# A nanobody against a bacterial cytotoxin

The starting design was a 122-residue nanobody set against a helix and the N-terminal strand of a bacterial cytotoxin.

Target: MRMARTKLFKKDYKELPKTVQGKFKKKIVLFIGDIKHPSLRVKKMKGNTGVWEASVDMFYRFTFEIHPDHYILRRIGPHDRVLRNP

Starting nanobody: QVQLQESGGGLVQAGGSLRLSCAASGTIFIFDFMGWYRQAPGKEREFVATIEADGSPLYADSVKGRFTISRDNAKNTVYLQMNSLKPEDTAVYYCAVFRWGSVNSNLEYHYWGQGTQVTVSS

The two are predicted to dock like this:
């Protein structure tokens, strides 16, 4: 399965604290290995948006789309901001 | 077509060492991450270690201090030095490589090796 990042994801990521960037690096290697890993807490977002969320930590999340042959990482940031703008 | 060739697995007594290697062929690109995952019988595959193109490593807590990951970008090869091995380290070890792309890029790559068995006897 291939992966891409949106322009907004890249901007969101640069704005994160460096400690959160480090935590995301740990989560993305888990994601690459097994999207069902329990610590990712992957779930489909409410509604029929086709957007999924996963955890960076208790306060930070990232969102993504699932396509037949790739994932697209959409947003990363504080929980409330990501839910408001997925 | 990218192919991964793993080597270095085997049987070793507890406290021993092994060095795994994984060479990527069929591409001239440098991967953003190269790394190792493992799967024990009846368990889910778990992260072991990765190393970024700039040499920055990341380890699972369970192997930190015992395993050392490195890579040779010229050979497109990743290595895992495993020291102080424990029976709990027994698993099939998989090499994986990853390269980011853009939304419209078809240059995104995520490949797995076939695995190499590591068995640590007590």

Numbering runs sequentially along each chain, with no antibody scheme. The structures were all predicted, and every statement about binding comes from them rather than from measurement.

The binder's framework and CDR2 covered the helix: Y37, F47 and T50 gathered around target V29, while E52 formed a salt bridge with target K25. CDR3 reached from the helix to the strand, placing F98 and W100 against target M3. Each candidate was compared with the parent sequence, the best design up to that point.

## CDR3 and CDR2 across the strand and helix

The first candidate was F98Y/S102V. Binder F98 lay against target M3 and I32, and S102 only grazed target A4. The variant was predicted to bind more weakly than the parent sequence. It had no reliable placement on the target, so its contacts could not be read. A hydroxyl may be unwelcome between those nonpolar side chains, though V102 could also be responsible.

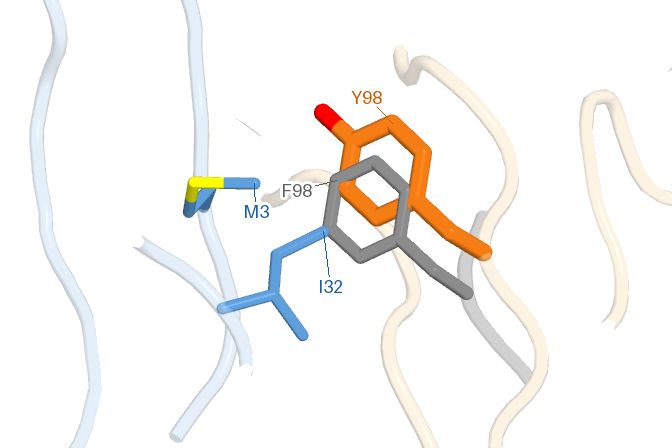
F98Y beside target M3 and I32, with the old side chain in gray, the new in orange and target residues in blue. Only one of the repeated predictions is pictured each time, with dashes for its possible hydrogen bonds; the text goes by what most predictions agree on, which may be fewer bonds.

L58F/F98L changed that phenylalanine again, along with binder L58, which rested on target K26. The computed outcome was a loss, again without a trustworthy pose. Leucine keeps the hydrophobic character at 98 but may fill the space less well than a flat ring.

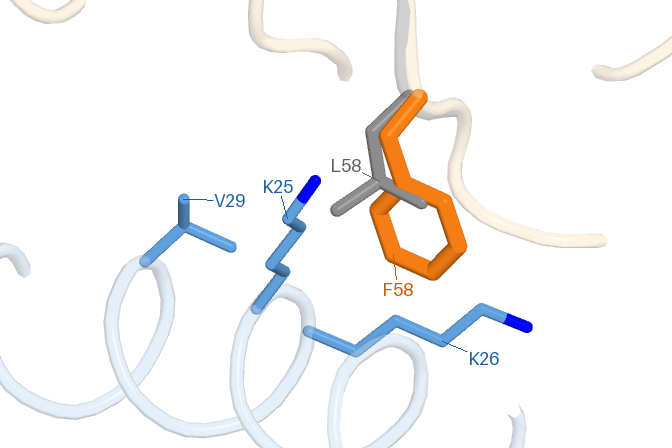
L58F near target K25, K26 and V29, with the variant laid onto the earlier pose.

F98H/N106F paired another replacement of the ring on target M3 and I32 with a substitution at binder N106, which had no steady contact. Binding was expected to diminish, and no convincing complex emerged. Histidine's smaller, more polar ring plausibly suits that greasy patch poorly.

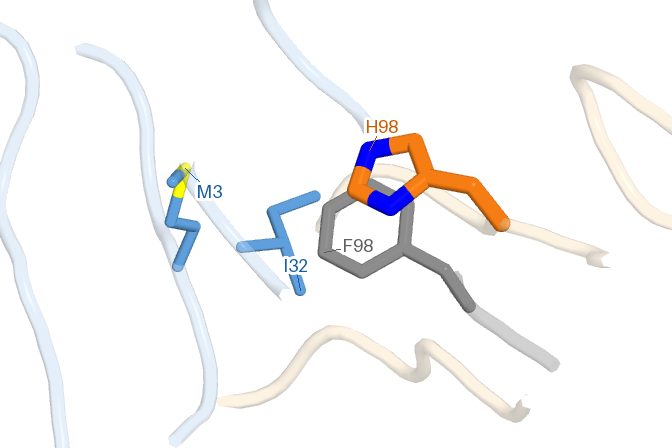
F98H beside target M3 and I32.

L58E/E108D altered the binder residues lying against target K26 and R2, respectively. Grafting it onto the parent sequence loosened the predicted grip and left the pose uncertain. A glutamate near a lysine looks attractive, but leucine may have been more useful against the lysine's hydrocarbon stem.

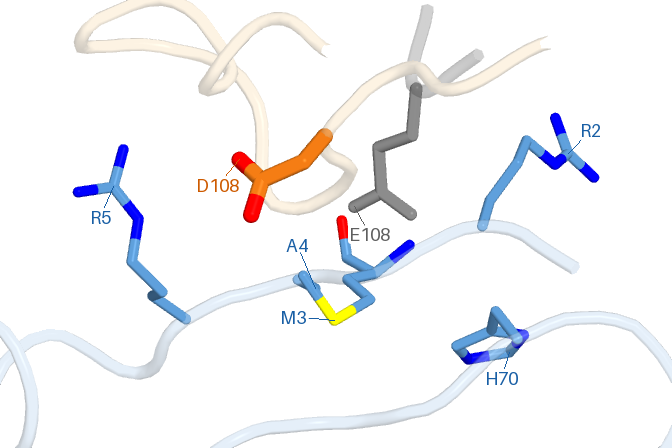
E108D near target R2, M3, A4, R5 and H70.

F98L/W100R replaced both F98 and its fellow CDR3 aromatic W100, which contacted target M3, R5, I28 and L73. This variant was probably the weaker binder, as modelled, and could not be placed with confidence. Arginine would bring positive charge to a largely nonpolar site beside target R5.

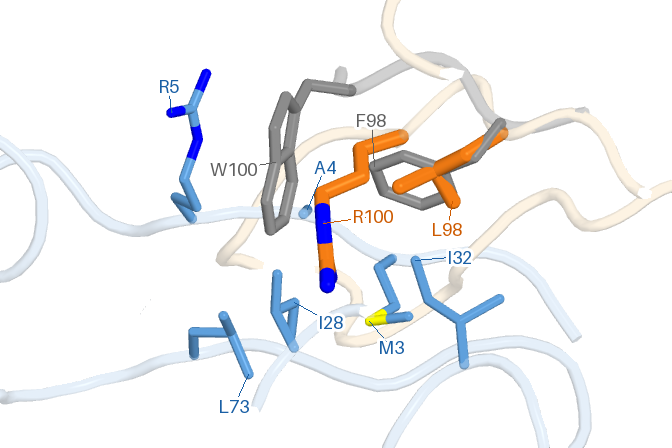
W100R and F98L near target M3, A4, R5, I28, I32 and L73, with the variant laid onto the earlier pose.

L58N/W100S put small polar residues in place of the leucine on target K26 and the tryptophan between strand and helix. The predicted result was a loss, with no dependable pose. Both substitutions remove nonpolar surface, and either could account for it.

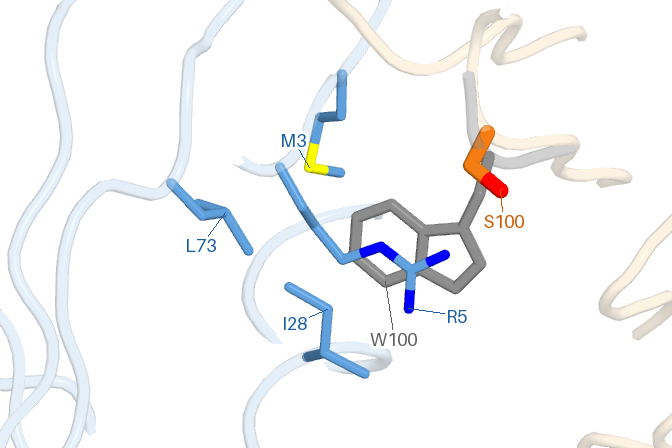
W100S near target M3, R5, I28 and L73, with the variant laid onto the earlier pose.

N106D/E108D placed aspartates at the binder's unengaged N106 and at E108, which leaned on target R2. Expected binding was essentially unaltered, and the parent sequence was retained. The pose shifted: D108 hydrogen-bonded through its backbone to target R2 and M3 and formed a salt bridge with R5. Binder D106 brushed target M3 and A4, and binder F33 met target V29. The contacts do not explain why these additions brought no benefit.

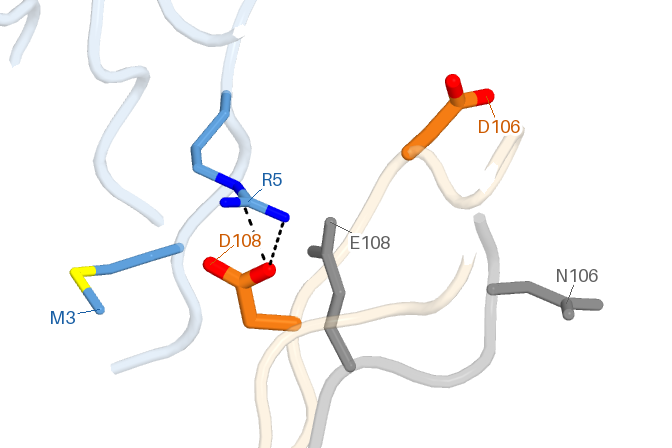
E108D and N106D near target M3 and R5, with the old binder laid onto the new pose.

F98A/Y109F removed the ring on target M3 and I32 and the hydroxyl of binder Y109, which hardly reached target R2. The modelled grip loosened, and the pose was unresolved. Alanine would probably leave a gap where the ring had been.

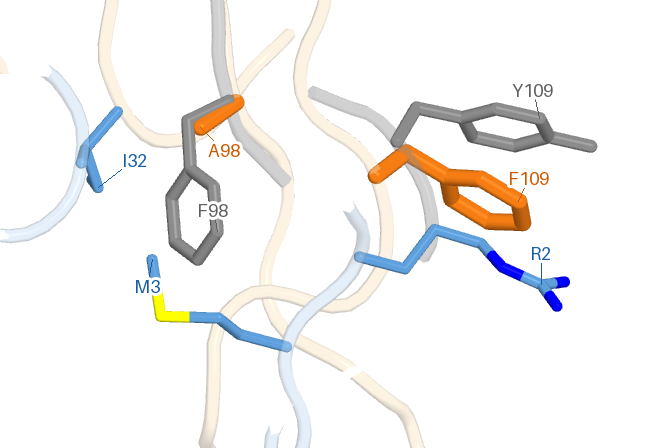
F98A and Y109F near target R2, M3 and I32, with the variant laid onto the earlier pose.

## The outer edges of the interface

E52F/L107W introduced aromatics at binder E52, the salt-bridge partner of target K25, and at L107, which had no persistent contact. This variant was predicted to be much the stronger binder and became the parent sequence.

In a shifted pose, F52 lay on target K25 and V29, and W107 covered target R2, M3, A4 and H70. Binder F33 settled against target I28, V29 and I32, while binder H110 left I32. Broader packing on both helix and strand presumably outweighed the lost salt bridge, although the two substitutions' shares cannot be separated.

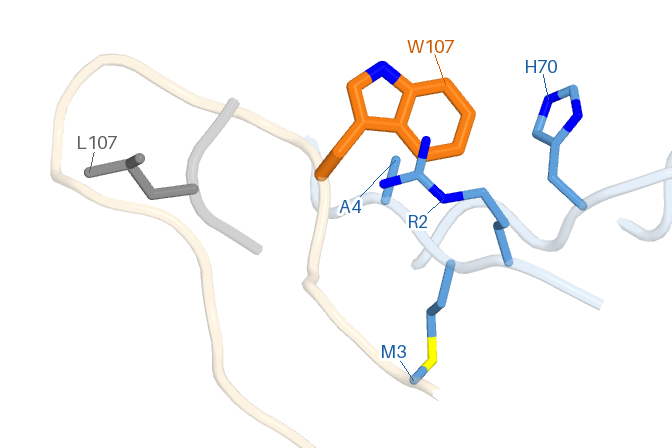
L107W against target R2, M3, A4 and H70, with the old binder laid onto the new pose.

## CDR1 and the helix face

F33L/L58N changed the binder ring now seated on target I28, V29 and I32, together with the leucine on target K26. The computed outcome was a large loss, with no credible pose. Weakening two nonpolar contacts along the same helix may have been too much.

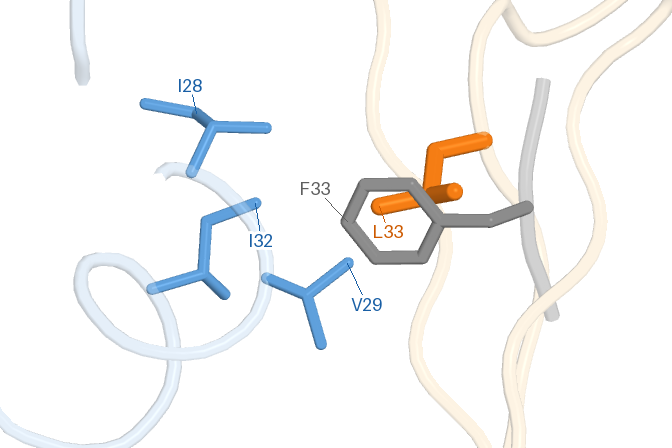
F33L near target I28, V29 and I32.

F33I/N106H replaced the same ring and binder N106, which in this parent sequence paired its backbone with target R5 and hydrogen-bonded to K10. Binding was expected to fall sharply. I33 only skimmed target I28 and I32, and H106 found no steady partner. Binder H110 regained target I32, but Y37 lost it, S105 lost its bond to target K10, and W107 left target M3. Isoleucine apparently could not cover the helix as the ring had.

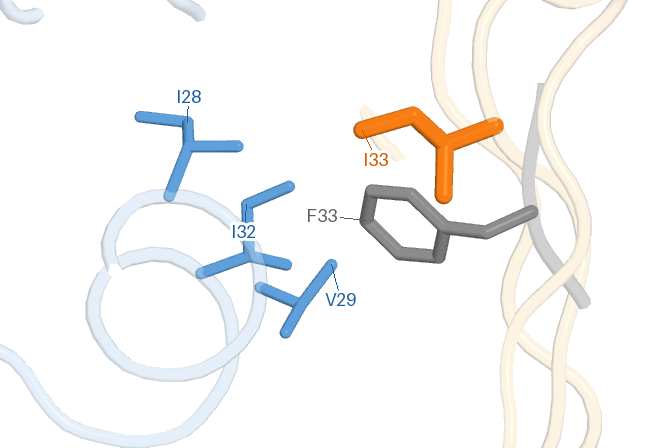
F33I near target I28, V29 and I32.

F33L/N106S again altered both the helix contact and the bonds to target R5 and K10. The predicted grip loosened greatly. L33 kept only target V29, and S106 made no lasting contact. Binder Y37, F52 and S105 also lost contacts, while E108 and H110 picked some up. The pattern suggests that an aliphatic residue is too little at 33, though neither substitution was tested alone.

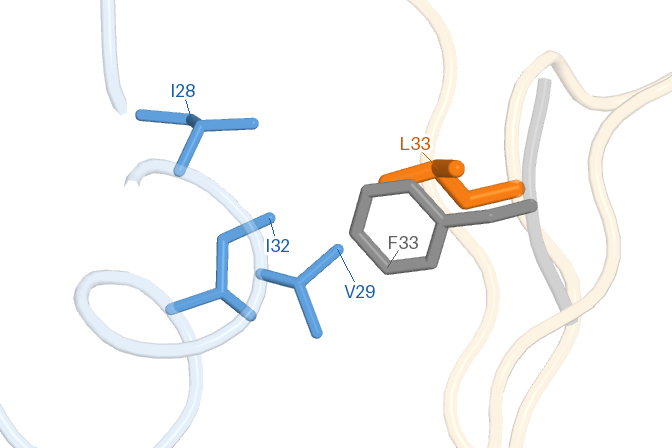
F33L beside target I28, V29 and I32.

## Along the strand and back across the helix

V103A/E108D shortened binder V103, which just reached target K10, and E108, which packed on target M3 and hydrogen-bonded to its backbone. The variant was predicted to bind about as well as the parent sequence and was not kept. D108 preserved the backbone pairing with M3 and added a salt bridge to target R5. The backbone of A103 bonded to target K10 as binder N106 let go of it, so the exchanges may have cancelled.

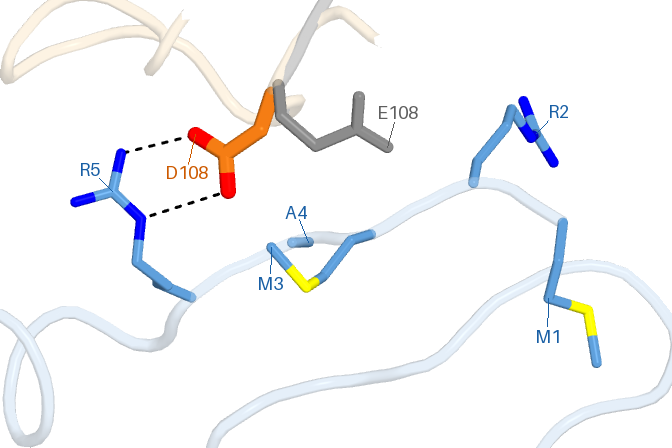
E108D along target M1, R2, M3, A4 and R5.

F52W/W107F exchanged the binder's ring on target K25 and V29 with its ring on target R2, M3, A4 and H70. The modelled outcome was a loss. W52 extended to target I28, but F107 retained only a glancing contact with R2, and binder F33 came off I28. The smaller ring probably could not span the strand site, and the larger one may have crowded F33.

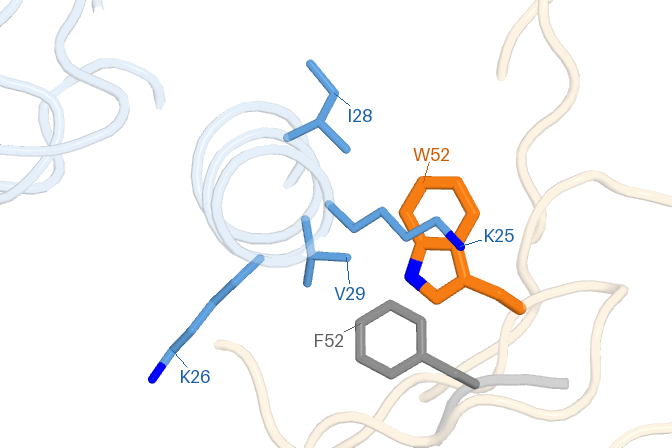
F52W near target K25, K26, I28 and V29.

F33Y/S105D added a hydroxyl to the ring on target I28, V29 and I32 and replaced binder S105, whose backbone bonded to target K10. Expected binding was greatly diminished. Y33 kept the same partners, but D105 had no steady contact and binder Y37 lost target I32. Those changes hardly explain so large a drop; burying the hydroxyl or disturbing the CDR3 loop are both possible causes.

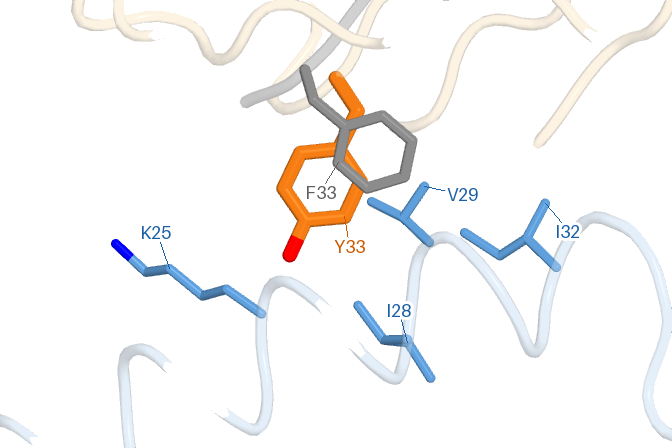
F33Y near target K25, I28, V29 and I32.

L58I/F98H changed the leucine on target K26 and binder F98, which by now contacted target M3, I28 and I32. The computed grip weakened severely. I58 touched target K25 and K26, but H98 held only M3. Binder F33 lost target I28, F52 lost V29, and N106 lost its backbone bond to R5. The phenyl ring at 98 likely supports the packing around it.

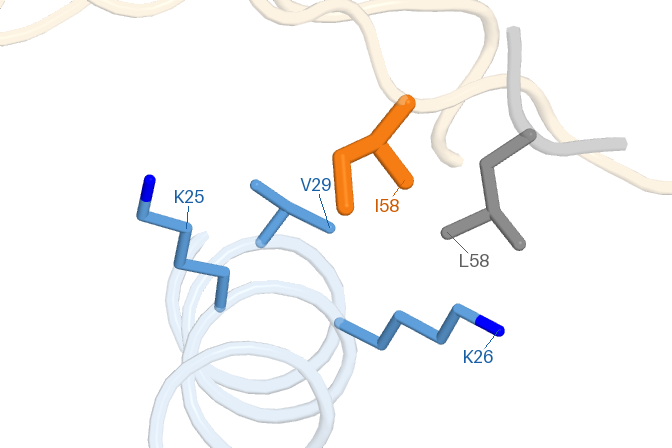
L58I near target K25, K26 and V29.

E108D/H110Y altered the glutamate on target M3 and binder H110, which made only a faint contact with target M1. The variant was predicted to be the stronger binder and became the parent sequence.

D108 kept its backbone pairing and packing with M3 and formed the salt bridge to target R5. Y110 paired its backbone with M1 and packed against target M1, R2 and I32. Binder Y109 and W112 gained target R2 and G33, respectively, while N106 gave up its hydrogen bonds. Since E108D had appeared without predicted benefit in other combinations, the tyrosine is the likelier contributor, though it was never isolated.

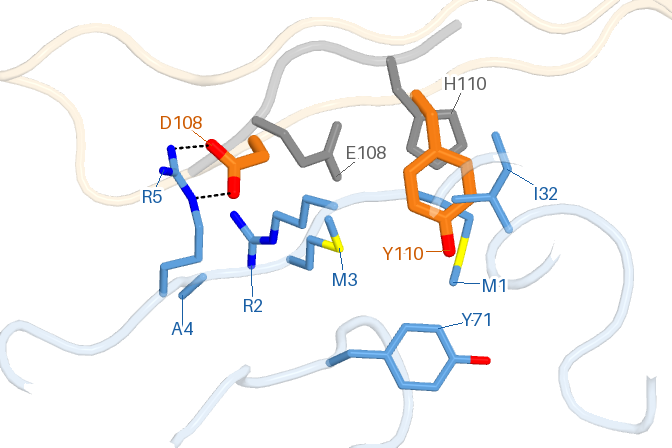
E108D and H110Y near target M1, R2, M3, A4, R5, I32 and Y71.

L58M/N106D replaced the leucine on target K26 and the asparagine now only brushing target M3, A4 and R5. The predicted outcome was a gain, and both substitutions were kept. M58 stretched across target K26, V29 and L30, whereas D106 remained at the margin, near M3 and A4. Methionine's flexible reach offers the clearer explanation, but an added negative charge may also suit this basic target.

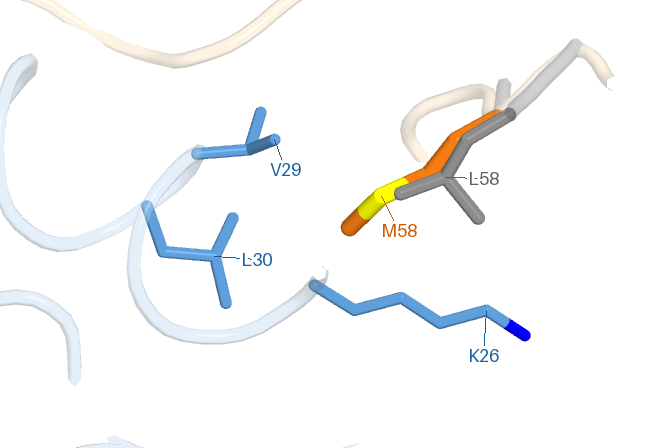
L58M against target K26, V29 and L30.

## The complex as a whole

The best design carried E52F/L58M/N106D/L107W/E108D/H110Y. It had a confidently modelled interface and was predicted to bind far better than the start.

Its sequence: QVQLQESGGGLVQAGGSLRLSCAASGTIFIFDFMGWYRQAPGKEREFVATIFADGSPMYADSVKGRFTISRDNAKNTVYLQMNSLKPEDTAVYYCAVFRWGSVNSDWDYYYWGQGTQVTVSS

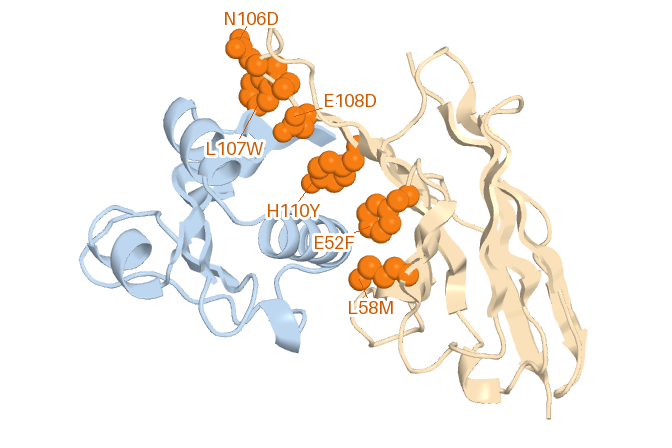
The whole final complex, with the target in pale blue, the binder in pale orange and side chains differing from the start as orange spheres.

The predictions favor broad nonpolar cover of the target's helix at I28, V29, L30 and I32. That means phenylalanine at binder positions 33 and 98, with F52 and the flexible M58 alongside, and framework Y37, F47 and W112 completing the surface. Even the target's helix lysines were well served by hydrophobic packing.

Along the target's strand, the predictions favor large aromatics and backbone pairing: binder W100 between target R5 and the helix, W107 over R2 to A4 and H70, and Y110 at M1. A short acid at binder position 108 can pair with target M3 while reaching R5.

They argue against replacing F33 or F98 with aliphatic residues or more polar rings, giving up either CDR3 tryptophan, or making position 58 polar. Because every substitution came with a partner, these preferences are inferences, best supported at 33 and 98, where several different replacements all accompanied predicted losses.